# Substitutions in a minibinder against a putative viral formyl transferase

The target is a putative formyl transferase, C-terminal-like, from unclassified viruses.

Target sequence: MDNQLIELLKDNSPENFENIANELLNNYDLSIEQQLYKICEVEFYLKCNEHPDPYVHCDADQLTVGKWYFHKRGGTYKGGTFKCLDCTFAENAHGGILIRSVVTPTGVLIEGPCNTVNEILKVCNYASIRDFVAAEGIDIIGNKLTLVPALPRRDDVFSSKRVGLNPATDINYADSPYRYITNLKIKKERKNIIAGLIKNHGFSEIDAKKLIYNK

Starting binder: SEKEIYSIIFAYLRELADRVRRAQDEGRNAKAERMREKFQKFQREFVKGRGEDLRRLAVEVARFLAEN

Modelled complex:
Amino acid sequence: MDNQLIELLKDNSPENFENIANELLNNYDLSIEQQLYKICEVEFYLKCNEHPDPYVHCDADQLTVGKWYFHKRGGTYKGGTFKCLDCTFAENAHGGILIRSVVTPTGVLIEGPCNTVNEILKVCNYASIRDFVAAEGIDIIGNKLTLVPALPRRDDVFSSKRVGLNPATDINYADSPYRYITNLKIKKERKNIIAGLIKNHGFSEIDAKKLIYNK
Amino acid sequence: SEKEIYSIIFAYLRELADRVRRAQDEGRNAKAERMREKFQKFQREFVKGRGEDLRRLAVEVARFLAEN
């Protein structure tokens, strides 16, 4: 039997995305060089025959569950503002859970997937993703970058559509509620967070706006 | 094996976390705080530990589970 976290990730049907998100956001910490961060925003990407999500970039490194996948293009790690990190969650299918935002041990929001990767590199003292991977490997357990069980949080987990997807490609997957958050100070595409509160969590428009804008 | 060591350690941490939650739900604040401290100490040792340190932690977990 694999580790409990690996078994959780392997249950990768879309119906289970919310459960996986709740576990990662409430019941695990992200340890970066022994510093405990909270993951507060994730997005799910799964492509298989039963779920042909066209927004998944099908890299061979996404085929094994329980690995770190830093995004690549043409076999080379993306640089600049395009740095992104997935936790892989599918076996024999292309699956990645994009870590978009984290909260530092002192409560500071680090918003955005590139900013999150930059924090990892800074704290672990690596100049590049390539250097990090070469030195530390890509296992999500037992690494300088590792997921570890946390004292349970009971934060509400809210869903919205994923950031930046062009609906012309496939409106059904573009609108799928595969973005999960527990920190409502997140500013990126807030209109979609508000829409998700109304559509998926029973909020009135007035109450959703009040919650997001603290008014 | 190393996979077995991580699995044992994760199971222990989840059991301690569950005990904290149950104690809090029962209003047993002193018990909840003692279990929280135990959790935090073990979690810190896990994230710092490597190789032999992780094997030692797994033995400690096995002894704890045998007592309960």

All structures and binding effects here come from computation rather than measurement.

## Serine in place of Leu13

Leu13, in the binder's first helix, rests against the target's Pro149. Can a small polar residue do the same job?

Prediction: The substitution is expected to hurt binding. Serine still reaches Pro149 but offers its ring less nonpolar surface, which may explain the loss. The parent sequence stays.

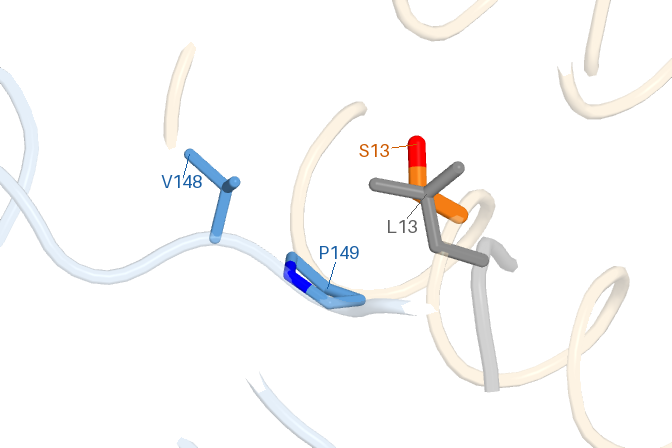
Serine in place of Leu13 near target Val148 and Pro149, with the old side chain gray, the new one orange and target residues blue. Here and below, any dashes link polar atoms that lie close in one sampled model; the text counts only contacts that most of the models share.

## Lysine in place of Phe39

From the binder's second helix, Phe39 lies against the target's Ala150 and Leu151. How does a flexible, charged side chain fare here?

Prediction: Lysine is predicted to impair binding severely, and it is dropped. No reliable bound arrangement emerges, probably because a charge suits this greasy patch poorly.

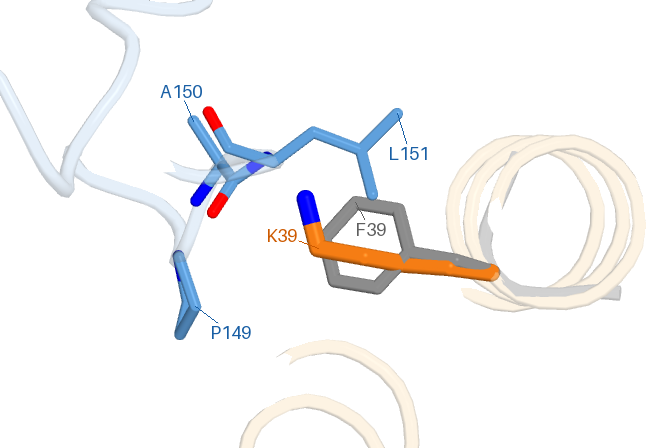
Lysine in place of Phe39, overlaid on the parent's pose beside target Pro149, Ala150 and Leu151.

## Asparagine in place of Phe39

What if a short, neutral amide faces the target's Ala150 and Leu151?

Prediction: This too is expected to hurt badly, leaving the binder's placement uncertain. Charge alone cannot be the problem, and the nonpolar ring itself seems important. Phe39 stays.

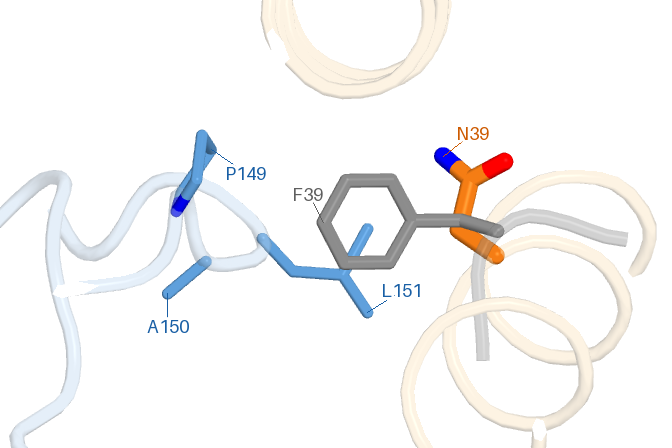
Asparagine in place of Phe39, with target Pro149, Ala150 and Leu151.

## Tryptophan in place of Leu13, valine in place of Arg36

Leu13 meets the target's Pro149, while Arg36, in the second helix, leans on the target's Leu151. What do two hydrophobic replacements do?

Prediction: The pair is predicted to impair binding and is set aside. Val36 still meets Leu151, and Trp13 adds target Leu36, Val148 and a hydrogen bond to Pro149's backbone. However, the binder shifts, pulling its Tyr6 off target Ile141 and Gly142. Tryptophan may be too bulky, though valine could share the blame.

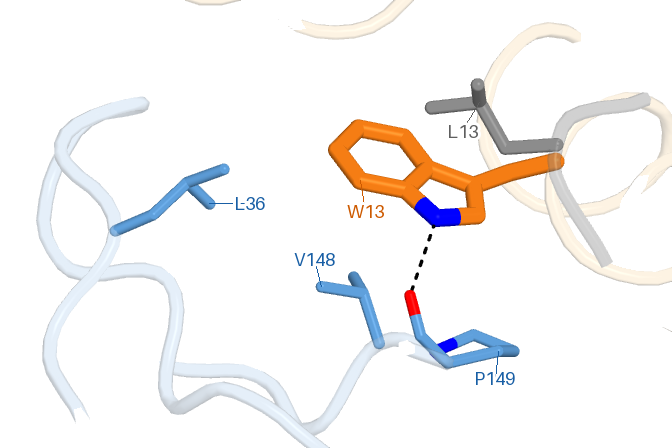
Tryptophan in place of Leu13 near target Leu36, Val148 and Pro149, with the parent overlaid on the new pose.

## Methionine in place of Arg14, serine in place of Phe39

Arg14, in the first helix, forms a salt bridge with target Glu23, hydrogen-bonds to Tyr28 and touches Pro149. Phe39 covers target Ala150 and Leu151. Can both be exchanged?

Prediction: A large loss of binding is expected, so the parent sequence stands. The binder moves, with Met14 against target Gln4 and Pro149 and Ser39 holding only Leu151. Given the earlier mutants, losing Phe39 is the likelier cause.

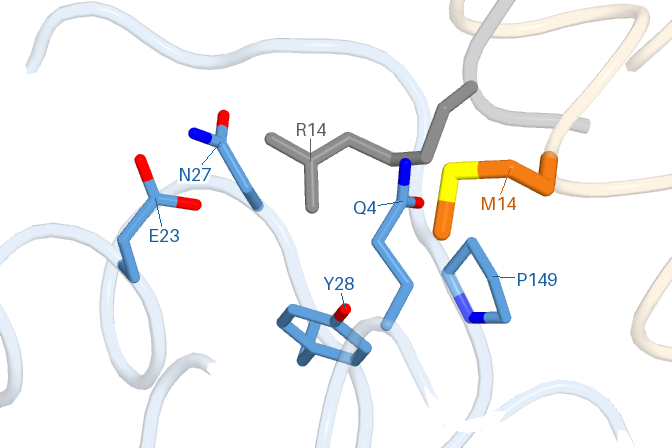
Methionine in place of Arg14, with target Gln4, Glu23, Tyr28 and Pro149.

## Asparagine in place of Ser7, leucine in place of Val47

Ser7, in the first helix, only grazes target Asp2 and Asn3. Val47, in the second, touches target Gln34 and Val148. What comes of lengthening both?

Prediction: This mutant is predicted to improve binding and becomes the parent sequence. Asn7 hydrogen-bonds to target Asn3 and the Met1 backbone, while Leu47 settles against target Leu36 and Val148. Each plausibly matches its surroundings, polar and nonpolar respectively, but their contributions cannot be separated.

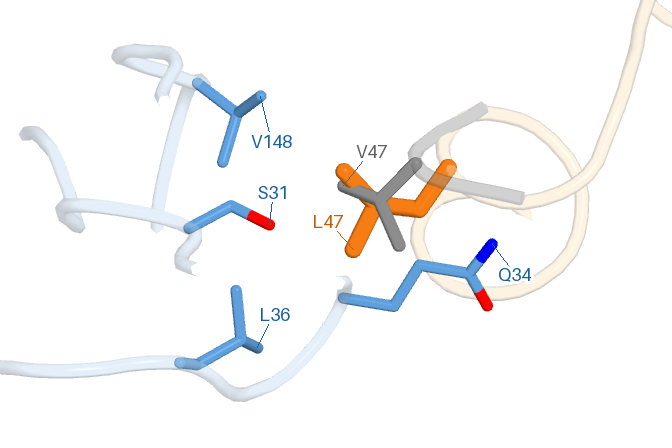
Leucine in place of Val47, with target Gln34, Leu36 and Val148.

## Glutamate in place of Ala11, aspartate in place of Arg21, alanine in place of Gln43

In the first helix, Ala11 skims target Met1 and Gln4, and Arg21 hydrogen-bonds to target Asn27, touches Pro152 and sits near the like-charged Arg154. Gln43, in the second, bonds to the target's Pro149 backbone. How do these substitutions add up?

Prediction: Binding is expected to stay about the same, and the parent is retained. Glu11 hydrogen-bonds to target Gln4 and Asp21 forms a salt bridge with Arg154, but Ala43 has no lasting contact and the binder's Asn7 lets go of Asn3. Gains and losses may cancel.

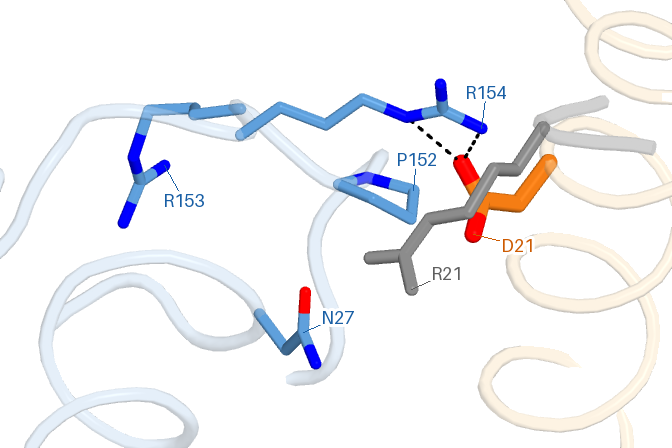
Aspartate in place of Arg21, with target Asn27, Pro152 and Arg154.

## Leucine in place of Phe10, lysine in place of Arg21, tyrosine in place of Phe39

Phe10, in the first helix, nestles among target Asn3, Gln4, Leu5, Tyr28, Ile141 and Pro149. Arg21 lies by target Asn27, Pro152 and Arg154, and Phe39 on Ala150 and Leu151. Are similar residues interchangeable here?

Prediction: The trio is predicted to impair binding sharply and is discarded. Lys21 touches Pro152 and Arg154, and Tyr39 keeps its neighbors while bonding to the Pro149 backbone. Leu10 retains only Ile141 and Pro149, making an underfilled pocket a plausible but unproven cause.

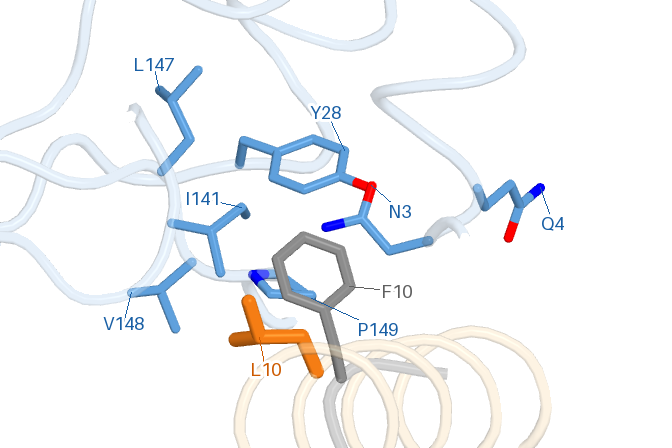
Leucine in place of Phe10, with target Asn3, Gln4, Tyr28, Ile141 and Pro149.

## Phenylalanine in place of Tyr6, lysine in place of Arg14, methionine in place of Leu47

Tyr6, in the first helix, lies on target Ile141 and Gly142, bonding to the latter's backbone. Arg14 touches target Gln4, Asn27 and Pro149, and Leu47 meets target Leu36 and Val148. What about these conservative swaps?

Prediction: Little change in binding is expected, and none is kept. Phe6 loses the hydrogen bond, Lys14 pairs with target Glu23, and Met47 trades Val148 for Gln34. These may be roughly even exchanges.

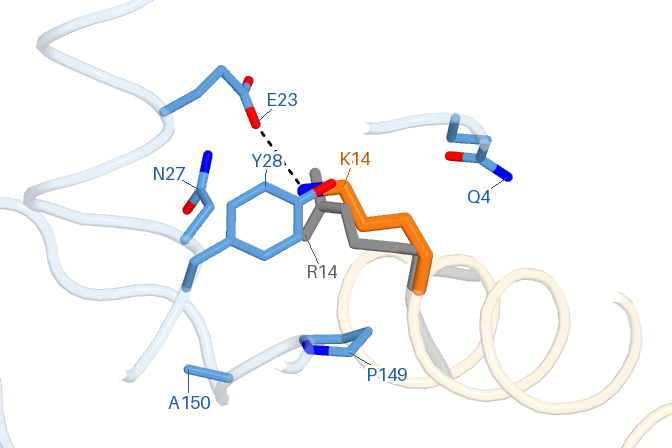
Lysine in place of Arg14, with target Gln4, Glu23, Tyr28 and Pro149.

## Leucine in place of Ala11, histidine in place of Arg21, arginine in place of Lys48

Ala11 hardly reaches target Met1 and Gln4, and Lys48, in the second helix, just brushes target Gln34. Arg21 borders target Asn27, Pro152 and Arg154. Does changing these positions matter?

Prediction: Binding is predicted to be essentially unchanged, so the parent remains. Leu11 and Arg48 still make only glancing contact, probably too little to count. His21 rests against Pro152 and Arg154 but gives up the bond to Asn27.

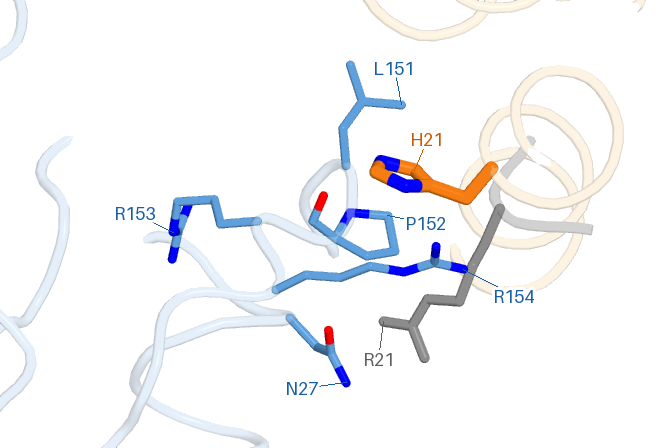
Histidine in place of Arg21, with target Asn27, Pro152 and Arg154.

## Glutamine in place of Arg21

Arg21 bonds to target Asn27 and touches Pro152, with its positive charge close to the target's Arg154. What does a neutral amide do on its own?

Prediction: Glutamine is expected to help, giving a new parent sequence. It lies against Pro152 and Arg154, perhaps benefiting from reduced repulsion. Aspartate and histidine should also ease that repulsion, yet brought no predicted gain, so either their companion substitutions masked it or shape matters too.

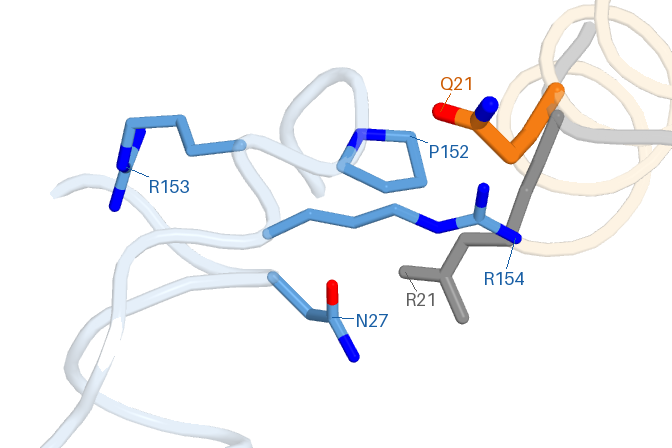
Glutamine in place of Arg21, with target Asn27, Pro152 and Arg154.

## Lysine in place of Arg14, leucine in place of Arg36, arginine in place of Lys48

Arg14 now touches target Gln4 and Pro149 and bonds to the backbones of Asn27 and Ala150. Arg36 leans on target Leu151, and Lys48 skirts Gln34. How does this combination fare?

Prediction: It is predicted to impair binding and is not adopted. Lys14 swaps the backbone bonds for a salt bridge with target Glu23, while Leu36 and Arg48 keep their predecessors' contacts. The binder's Ala17 loses Leu151, and its Leu47 loses Val148. Lys14 and Arg48 appeared in neutral mutants, so suspicion falls tentatively on replacing Arg36.

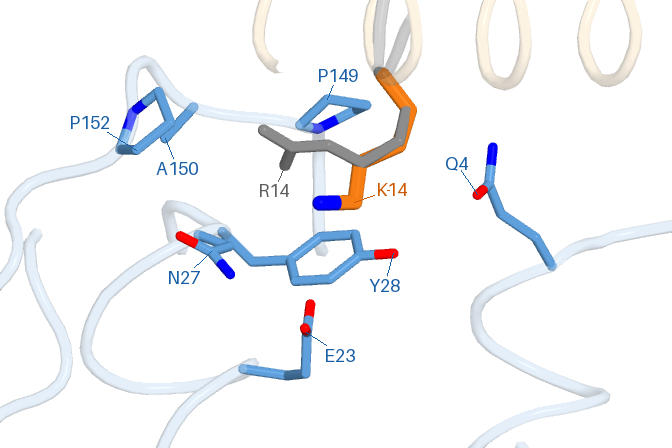
Lysine in place of Arg14, with target Glu23, Asn27, Pro149 and Ala150.

## Lysine in place of Tyr6, aspartate in place of Ala11, arginine in place of Gln43

Tyr6 contacts target Ile141 and Gly142, Ala11 scarcely meets Gln4, and Gln43 bonds to the Pro149 backbone. What happens when all three carry charge?

Prediction: The mutant is predicted to improve binding and takes over as parent sequence. Lys6 hydrogen-bonds to target Asn143 and the Gly142 backbone, and Asp11 touches Asn3 and bonds to the Gln4 backbone. Arg43 keeps the Pro149 bond, lies along target Leu36 and Val148, and forms a salt bridge with Asp29. Its long stem and charged tip seem well suited, though the gain belongs to the trio.

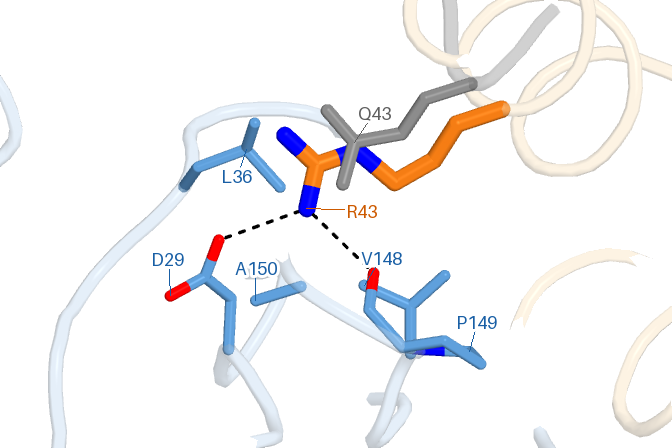
Arginine in place of Gln43, with target Asp29, Leu36, Val148 and Pro149.

## Isoleucine in place of Leu47

Leu47 now sits against target Ser31 and Val148. Does the position of its branch matter?

Prediction: Isoleucine is expected to make little difference, so leucine stays. It keeps Val148 and exchanges Ser31 for Gln34, suggesting some freedom of shape here.

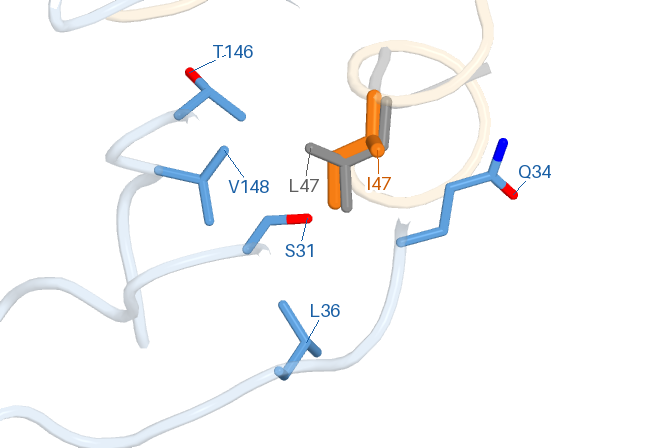
Isoleucine in place of Leu47, with target Ser31, Gln34 and Val148.

## Lysine in place of Phe10, phenylalanine in place of Arg43, histidine in place of Leu47

Phe10 fills the pocket around target Leu5, Tyr28 and Ile141. Arg43 pairs with target Asp29 and, like Leu47, touches Val148. Can charge and rings be redistributed?

Prediction: The change is expected to hurt greatly and is rejected. No dependable complex is modelled. Burying lysine and removing the salt bridge are both likely costs, but neither is tested alone.

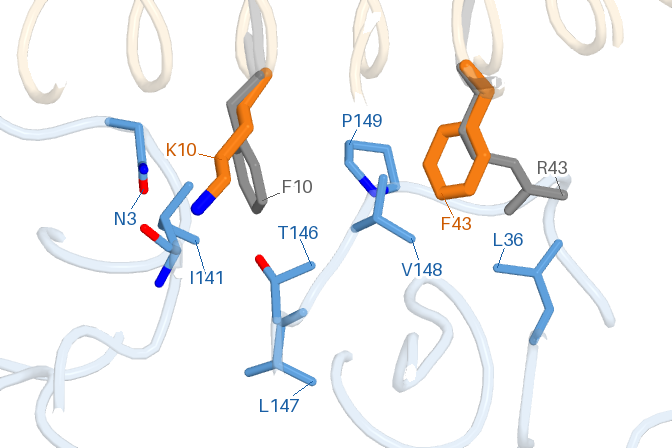
Phenylalanine in place of Arg43 and lysine in place of Phe10, overlaid on the parent's pose near target Leu36, Ile141, Val148 and Pro149.

## Leucine in place of Arg14

Arg14 touches target Pro149 and bonds to the Asn27 and Ala150 backbones. Can a nonpolar residue stand in?

Prediction: Binding is predicted to hold about level, and arginine is kept. Leu14 contacts target Gln4, Tyr28 and Pro149, packing that may offset the lost hydrogen bonds.

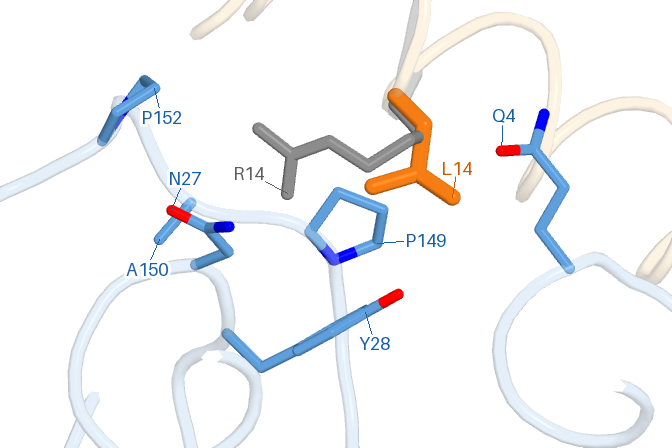
Leucine in place of Arg14, with target Gln4, Tyr28 and Pro149.

## The resulting design

The best design carries Lys6, Asn7, Asp11, Gln21, Arg43 and Leu47. It has a confidently modelled interface and is predicted to bind far better than the starting binder.

Final sequence: SEKEIKNIIFDYLRELADRVQRAQDEGRNAKAERMREKFQKFRREFLKGRGEDLRRLAVEVARFLAEN

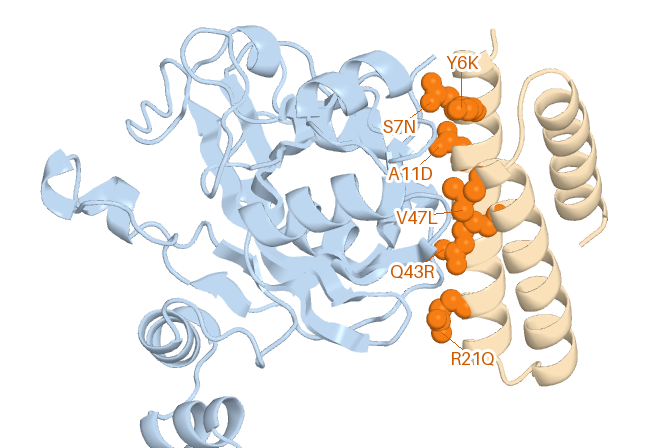
The final complex, with the target pale blue, the binder pale orange and side chains that differ from the start as orange spheres.

## What the target wants

The predictions favor a nonpolar core around the target's Val148 to Leu151 loop: binder Phe10 in the adjoining pocket, Leu13 on Pro149, Phe39 over Ala150 and Leu151, and leucine or isoleucine at position 47.

Around that core, they favor polar binder residues: Gln21 beside target Arg154 and, with support only from combined substitutions, Arg43 toward Asp29, Lys6 toward Asn143, and Asn7 and Asp11 toward the target's N-terminus. Binder position 14 accepts either arginine or leucine.

They argue against polar residues at binder position 39 and serine at 13. Less certainly, they discourage tryptophan at 13 and replacing Phe10 or Arg36.